Side-chain swaps in a minibinder against an isochorismatase-like domain-containing protein

The starting design is a 63-residue minibinder that meets its target, an isochorismatase-like domain-containing protein, mainly through its second and third helices.

Target sequence: MAQIIKNAALLVMDMQAGILRNLPDATSLINNTVKAITTARDNKIPIIYVVVGFRSNMPEISNNNKAFTASKERFANVDMNEFMKIETALAPQPNDITVVKRRFSAFTGSDLEVILRAKNIQQVVLTGISTSGVVLSTVREAADKDYQIAVLSDCCADTDDEVHRVLCTKIFPRQADVITVDEWKNTINQ

Starting design: MTEAEREVLEAAKAFLREMGVIPSERSLRRLVRAGIRRRGSTDLSDRDLARELAERYYFVRLF

Computed backbone of the complex, before any changes:
């Protein structure tokens, strides 16, 4: 398990106001994610913020896509700039990289992989919301692209705690190291 | 659990089942309790609150 991790990047995914406000209590998720961000900065690990959003009139949404067709109806009266705003507590800095995704996976239709390859990233460390959405799809796609993967399980959340538990305990371990933010920090400091 | 919490929970479960979702009861109960606290004495009915909470539960999973 203790792999020498070279050229990692921390992905902070969909931790944006428009999504987080739908949780009954995002405090623990946010606090744990701040710990991950602080750890990354202290160790000069690149941080990539991933946000989801759409242009006016949502030309990115296909009528062939069941889930995103449903999303289009729900965006009719949404201020997209406010929806996409990264949670203030996560303290994005002016020079931090932000990637905009238009699907579940952080890769699909975004410039994420251009950035990862330019920085010679070999491992992605995944955090964000939802566990069954962006995290699941990004785990699957990153694995198929031959990245090493860590999932910080206490930095991911889903509105369904059973789905989160099943993914983190029975699905993700086949393709990723599933660890807490404290375990990740301890691995880096060894 | 209060009677109001129970009624809102059962209505939210019904809305989610219409959306094709069988929710985690523990997770939905937490959302319902938080929703009732924020509603207070506003004019939002139990049924309208339940619909809103079902939508919030569903919406997060779209991302």
């Amino acid at each position: 398990m203790a792999q020498i991790i070279k050229n990692a990047a921390l992905l902070v995914m969909d931790m944006q106001a428009g999504i987080l406000r739908n949780l009954p209590d995002a405090t623990s998720l946010i606090n744990n994610t701040v710990k991950a961000i602080t750890t990354a900065r202290d160790n000069k690990i690149p941080i990539i913020y991933v946000v989801v959003g759409f242009r006016s009139n949502m030309p990115e949404i296909s009528n062939n896509n069941k889930a995103f067709t449903a999303s289009k109806e729900r965006f009719a009266n949404v201020d997209m700039n406010e929806f996409m705003k990264i949670e203030t507590a996560l303290a994005p800095q002016p020079n931090d990289i932000t990637v905009v995704k238009r699907r579940f996976s952080a890769f699909t239709g975004s410039d994420l992989e251009v950035i990862l390859r330019a920085k010679n990233i070999q491992q992605v460390v995944l955090t964000g919301i939802s566990t069954s959405g962006v995290v699941l799809s990004t785990v699957r796609e990153a694995a198929d692209k031959d990245y090493q993967i860590a999932v910080l399980s206490d930095c991911c959340a889903d509105t369904d705690d059973e789905v989160h538990r099943v993914l983190c305990t029975k699905i993700f371990p086949r393709q990723a190291d599933v660890i807490t933010v404290d375990e990740w920090k301890n691995t880096i400091n060894q | 659990m209060t009677e109001a919490e129970r009624e809102v929970l059962e209505a939210a479960k019904a809305f989610l089942r219409e959306m094709g979702v069988i929710p985690s009861e523990r997770s939905l109960r937490r959302l319902v309790r938080a929703g009732i606290r924020r509603r207070g004495s506003t004019d939002l009915s139990d049924r309208d609150l339940a619909r809103e909470l079902a939508e919030r539960y569903y919406f997060v999973r779209l991302f």

The binder's second helix and the loop before it lie against target Pro24 and the loop running from Thr159 to Asp161. Its third helix and C-terminus reach target residues including Ile19, Asn22, Arg74 and Phe75. All structures and binding effects described here, however plausible, are computed rather than measured. Each design is made from the template, meaning the best design so far.

1. Would swapping leucine 62 to arginine and phenylalanine 63 to tyrosine strengthen the binder's grip? No, the predicted grip is far weaker. Both new side chains hydrogen-bond to target Ser71, but position 63 trades target Phe83 for Phe68, and binder Glu55 loses its salt bridge to target Arg74. Polar groups may suit this greasy region poorly, though neither swap can be blamed alone.

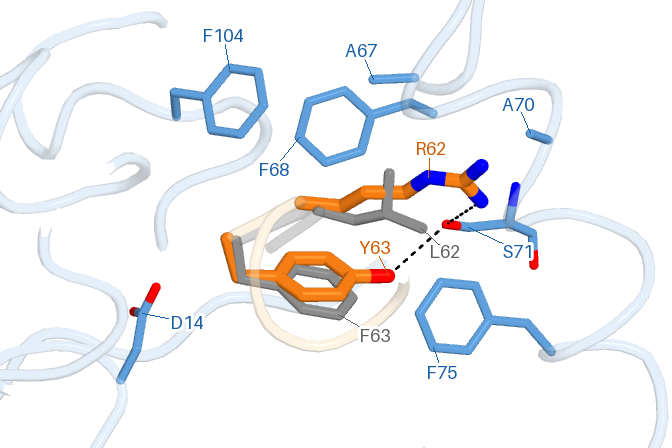
Leucine 62 to arginine and phenylalanine 63 to tyrosine, with old side chains gray, new ones orange, and target residues including Ser71 and Phe75 blue. These views use one predicted model apiece and draw its polar contacts as dashes; the text counts only contacts that most of the models share.

2. How does swapping serine 24 to arginine affect the favourability of binding? It goes down in the prediction. Serine hydrogen-bonds to target Asp161, whereas arginine forms salt bridges with both Asp161 and Glu162. The charges look well matched, so the contacts do not explain the loss.

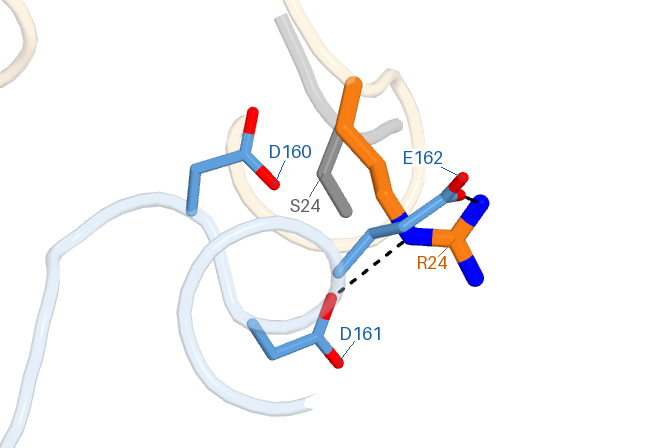
Serine 24 to arginine, beside target Asp160, Asp161 and Glu162.

3. Does the arginine 61 to tyrosine design lose affinity? Yes, predicted affinity is lost. Either residue only grazes the target, but binder Ser27 loses its hydrogen bonds to target Asp161, and binder Tyr57 its backbone bond to target Thr159. The rigid ring may disturb the fit against this loop.

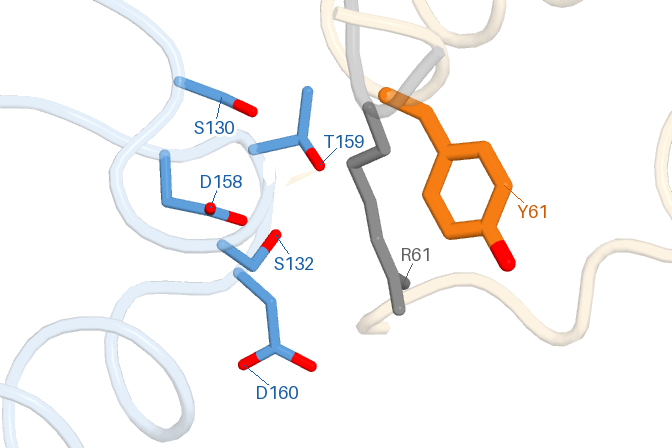
Arginine 61 to tyrosine, near target Ser130 and Thr159.

4. Does the leucine 62 to phenylalanine design outperform the template? No, they are predicted to bind alike. Leucine touches target Ser71, and the ring also reaches Ala67 and Ala70. The wider contact brings no evident benefit, so leucine stays.

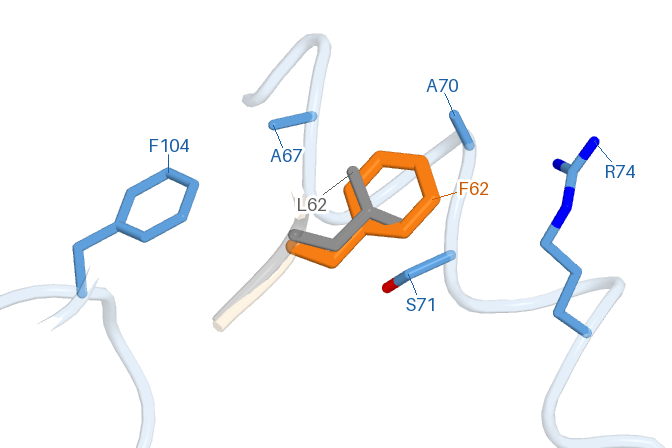
Leucine 62 to phenylalanine, with target Ala67, Ala70 and Ser71.

5. Is swapping leucine 31 to tyrosine harmful or helpful? Very helpful, by prediction. Tyrosine keeps leucine's contact with target Pro24, reaches Thr159 and hydrogen-bonds to the backbone of Asn22. A ring tipped with a hydroxyl plausibly suits a site offering both a proline surface and a free backbone partner. This design becomes the template.

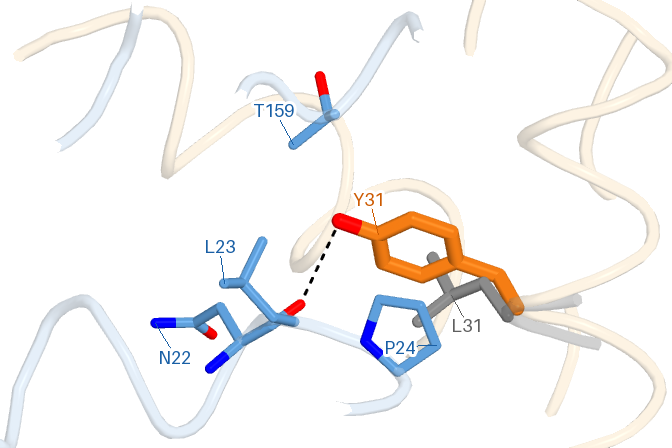
Leucine 31 to tyrosine, among target Asn22, Pro24 and Thr159.

6. Would swapping proline 23 to phenylalanine and serine 27 to glutamine tighten the grip? No, the modelled grip weakens greatly. Proline brushes target Asp160, while phenylalanine finds no lasting partner. Glutamine still bonds to target Asp161 but lacks serine's hydrogen bonds to the backbone of that loop. Losing those bonds, or proline's stiffness, could be responsible.

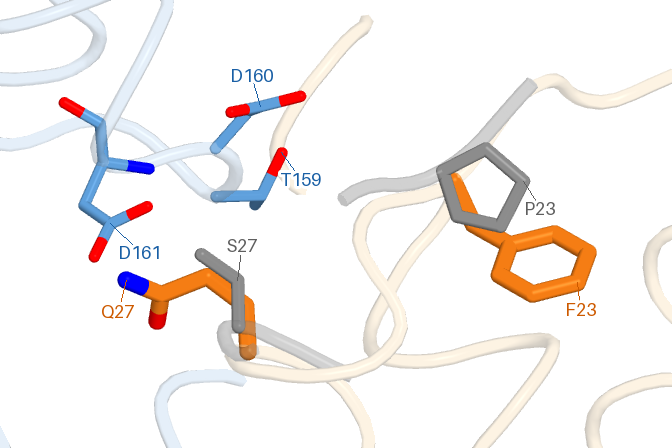
Proline 23 to phenylalanine and serine 27 to glutamine, with target Thr159, Asp160 and Asp161.

7. What happens to the favourability of binding on swapping isoleucine 22 to threonine and arginine 56 to asparagine? It is predicted to fall sharply. Position 22 stays at the fringe. Position 56 exchanges a hydrogen bond to the backbone of target Arg21 for one to Arg74, which loses its salt bridge with binder Glu55 and its contact with binder Tyr58. That rearrangement may be costly, but the two swaps cannot be separated.

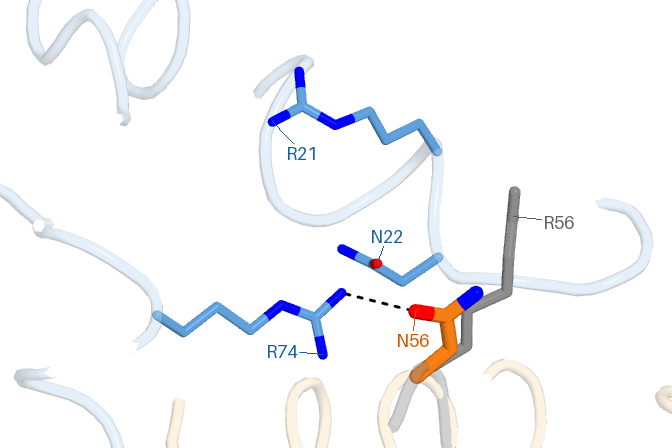
Arginine 56 to asparagine, with target Arg21, Asn22 and Arg74.

8. Does the arginine 61 to leucine design lose affinity? No, computed affinity is preserved. Both side chains merely skim target Phe104 and Thr159, suggesting that the positive charge contributes little. The template is unchanged.

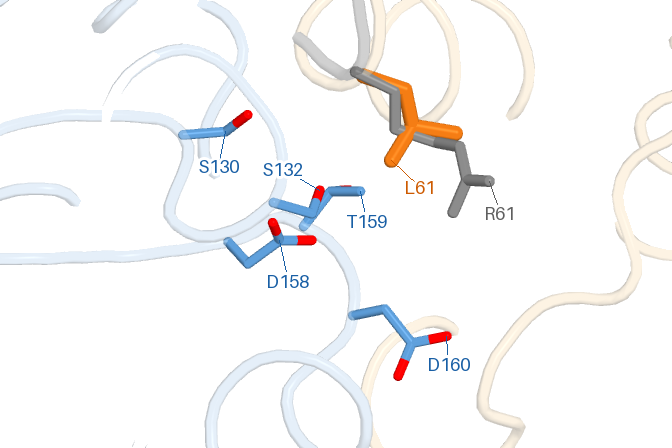
Arginine 61 to leucine, near target Asp158 and Thr159.

9. Does the phenylalanine 63 to glutamine design outperform the template? No, it is predicted to bind far less well. Phenylalanine nestles among target Ile19, Val52, Phe75 and Phe83, of which glutamine retains only Ile19. The backbone hydrogen bond to target Val134 survives, so the loss probably comes from leaving a hydrophobic pocket poorly filled.

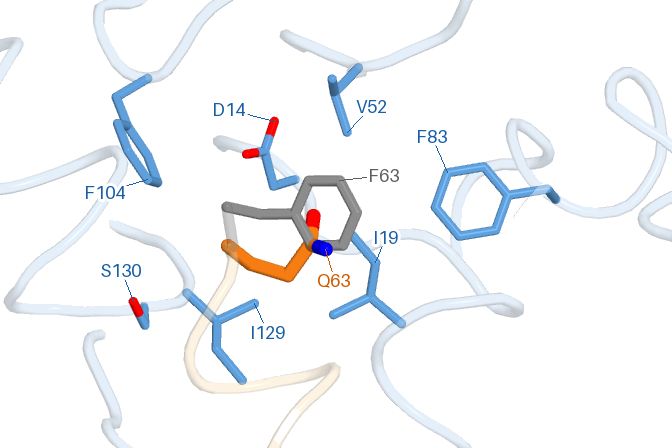
Phenylalanine 63 to glutamine, among target Ile19, Val52 and Phe83.

10. Is swapping arginine 38 to glutamine and phenylalanine 63 to methionine harmful or helpful? Very harmful, by prediction. Position 38 has no lasting target contact either way. Methionine, though hydrophobic, loses target Val52, Phe75 and Phe83 just as glutamine does. Ring shape may therefore matter, although an effect from position 38 cannot be excluded.

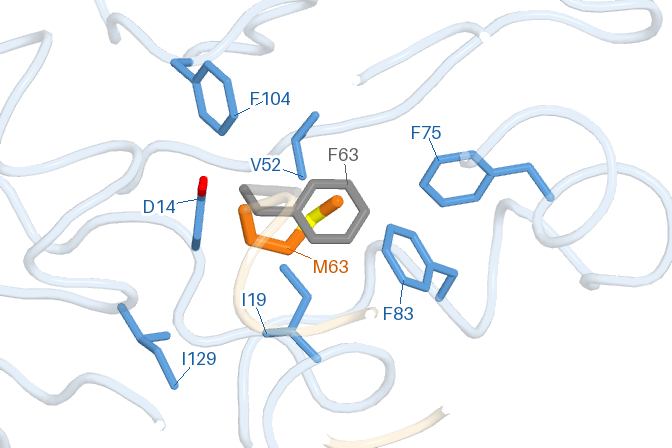
Phenylalanine 63 to methionine, with target Val52, Phe75 and Phe83.

11. Would swapping tyrosine 31 to histidine and arginine 61 to serine strengthen the grip? No, predicted binding stays roughly where it is, and the template stands. Histidine keeps target Pro24 but loses Asn22 and Thr159, while serine, like arginine, hardly meets the target. Binder Tyr57 gains contacts with target Thr159 and Asp160, which may compensate.

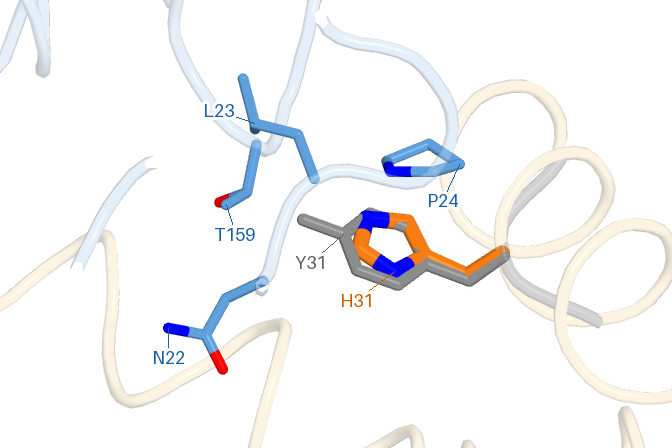
Tyrosine 31 to histidine, beside target Asn22, Pro24 and Thr159.

12. How is the favourability of binding affected by swapping alanine 34 to valine and arginine 61 to glutamine? It goes up in the prediction. Valine rests on target Pro24 as alanine does, with more nonpolar surface to offer. Glutamine turns a glancing contact into a hydrogen bond with target Thr159, and binder Ser24 and Tyr57 gain backbone bonds to the same loop. Either swap may be responsible, and both pass into the new template.

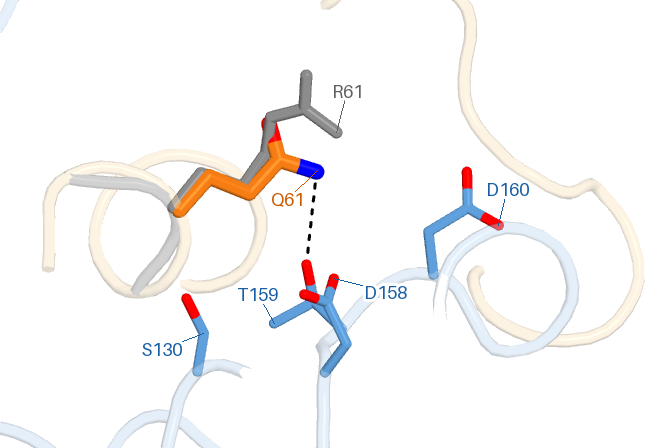
Arginine 61 to glutamine, near target Thr159 and Asp160.

13. Does swapping leucine 62 to alanine and phenylalanine 63 to glutamate cost affinity? Yes, much of the predicted affinity is lost. Alanine gives up target Ala67, Ala70 and Ser71. Glutamate loses most of the pocket contacts and the bond to target Val134, and sits close to the similarly charged Asp14. Repulsion probably compounds the lost packing.

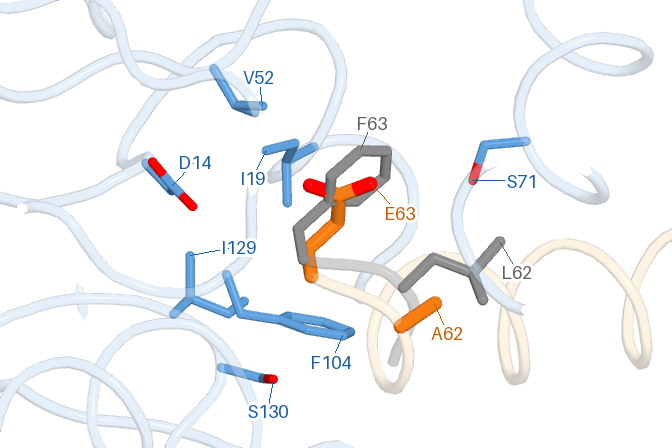
Leucine 62 to alanine and phenylalanine 63 to glutamate, with target Asp14, Ile19 and Ser71.

14. Does the serine 24 to tyrosine design outperform the template? No, their modelled binding is alike, so serine stays. The ring lies along target Asp160, Asp161 and Glu162, perhaps offsetting the loss of serine's hydrogen bonds and of the salt bridge from binder Arg26 to target Asp161.

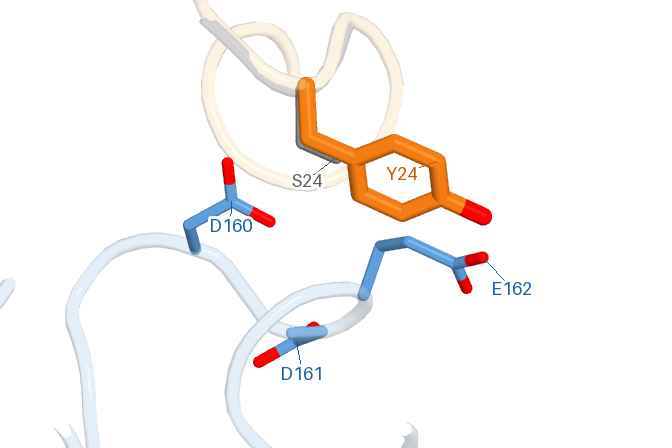
Serine 24 to tyrosine, beside target Asp160, Asp161 and Glu162.

15. Is swapping tyrosine 31 to leucine harmful or helpful? Harmful, by prediction. Leucine holds on to target Pro24 but loses Thr159 and the hydrogen bond to the Asn22 backbone. This reversal supports the inference from design 5 that tyrosine's longer, polar reach is useful.

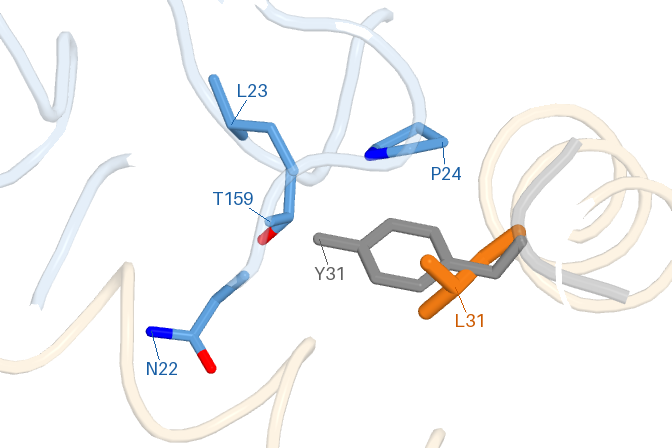
Tyrosine 31 to leucine, with target Asn22, Pro24 and Thr159.

The best overall is design 12, which carries leucine 31 to tyrosine, alanine 34 to valine and arginine 61 to glutamine. It is predicted to bind far better than the starting design, with a confidently modelled interface.

Final design: MTEAEREVLEAAKAFLREMGVIPSERSLRRYVRVGIRRRGSTDLSDRDLARELAERYYFVQLF

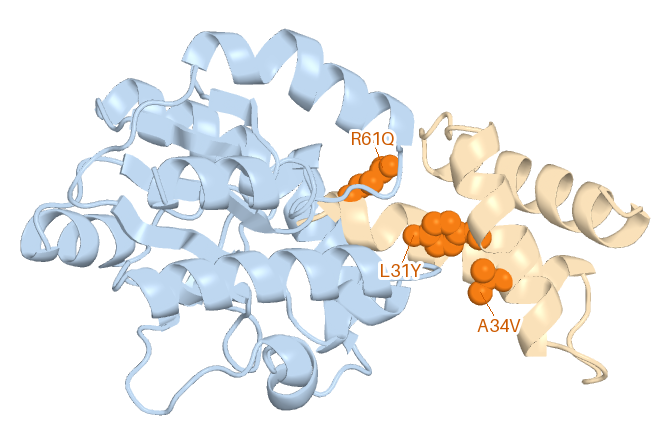
The whole final complex, with the target pale blue, the binder pale orange and the side chains that differ from the start as orange spheres.

The predictions favour a binder with two aromatic anchors: Phe63 in the pocket lined by target Ile19, Val52, Phe75 and Phe83, and Tyr31 spanning target Asn22, Pro24 and Thr159. They also favour binder Val34 and Gln61 taken together, one nonpolar against target Pro24 and the other hydrogen-bonding to target Thr159. Binder position 62 accepts leucine or phenylalanine, and position 24 serine or tyrosine. Paired swaps suggest, less firmly, keeping the binder's Ile22, Pro23, small Ser27 and long Arg56. The predictions disfavour polar, acidic or non-aromatic replacements for Phe63, tyrosine at 61, and arginine at 24 despite the acidic target loop beside it.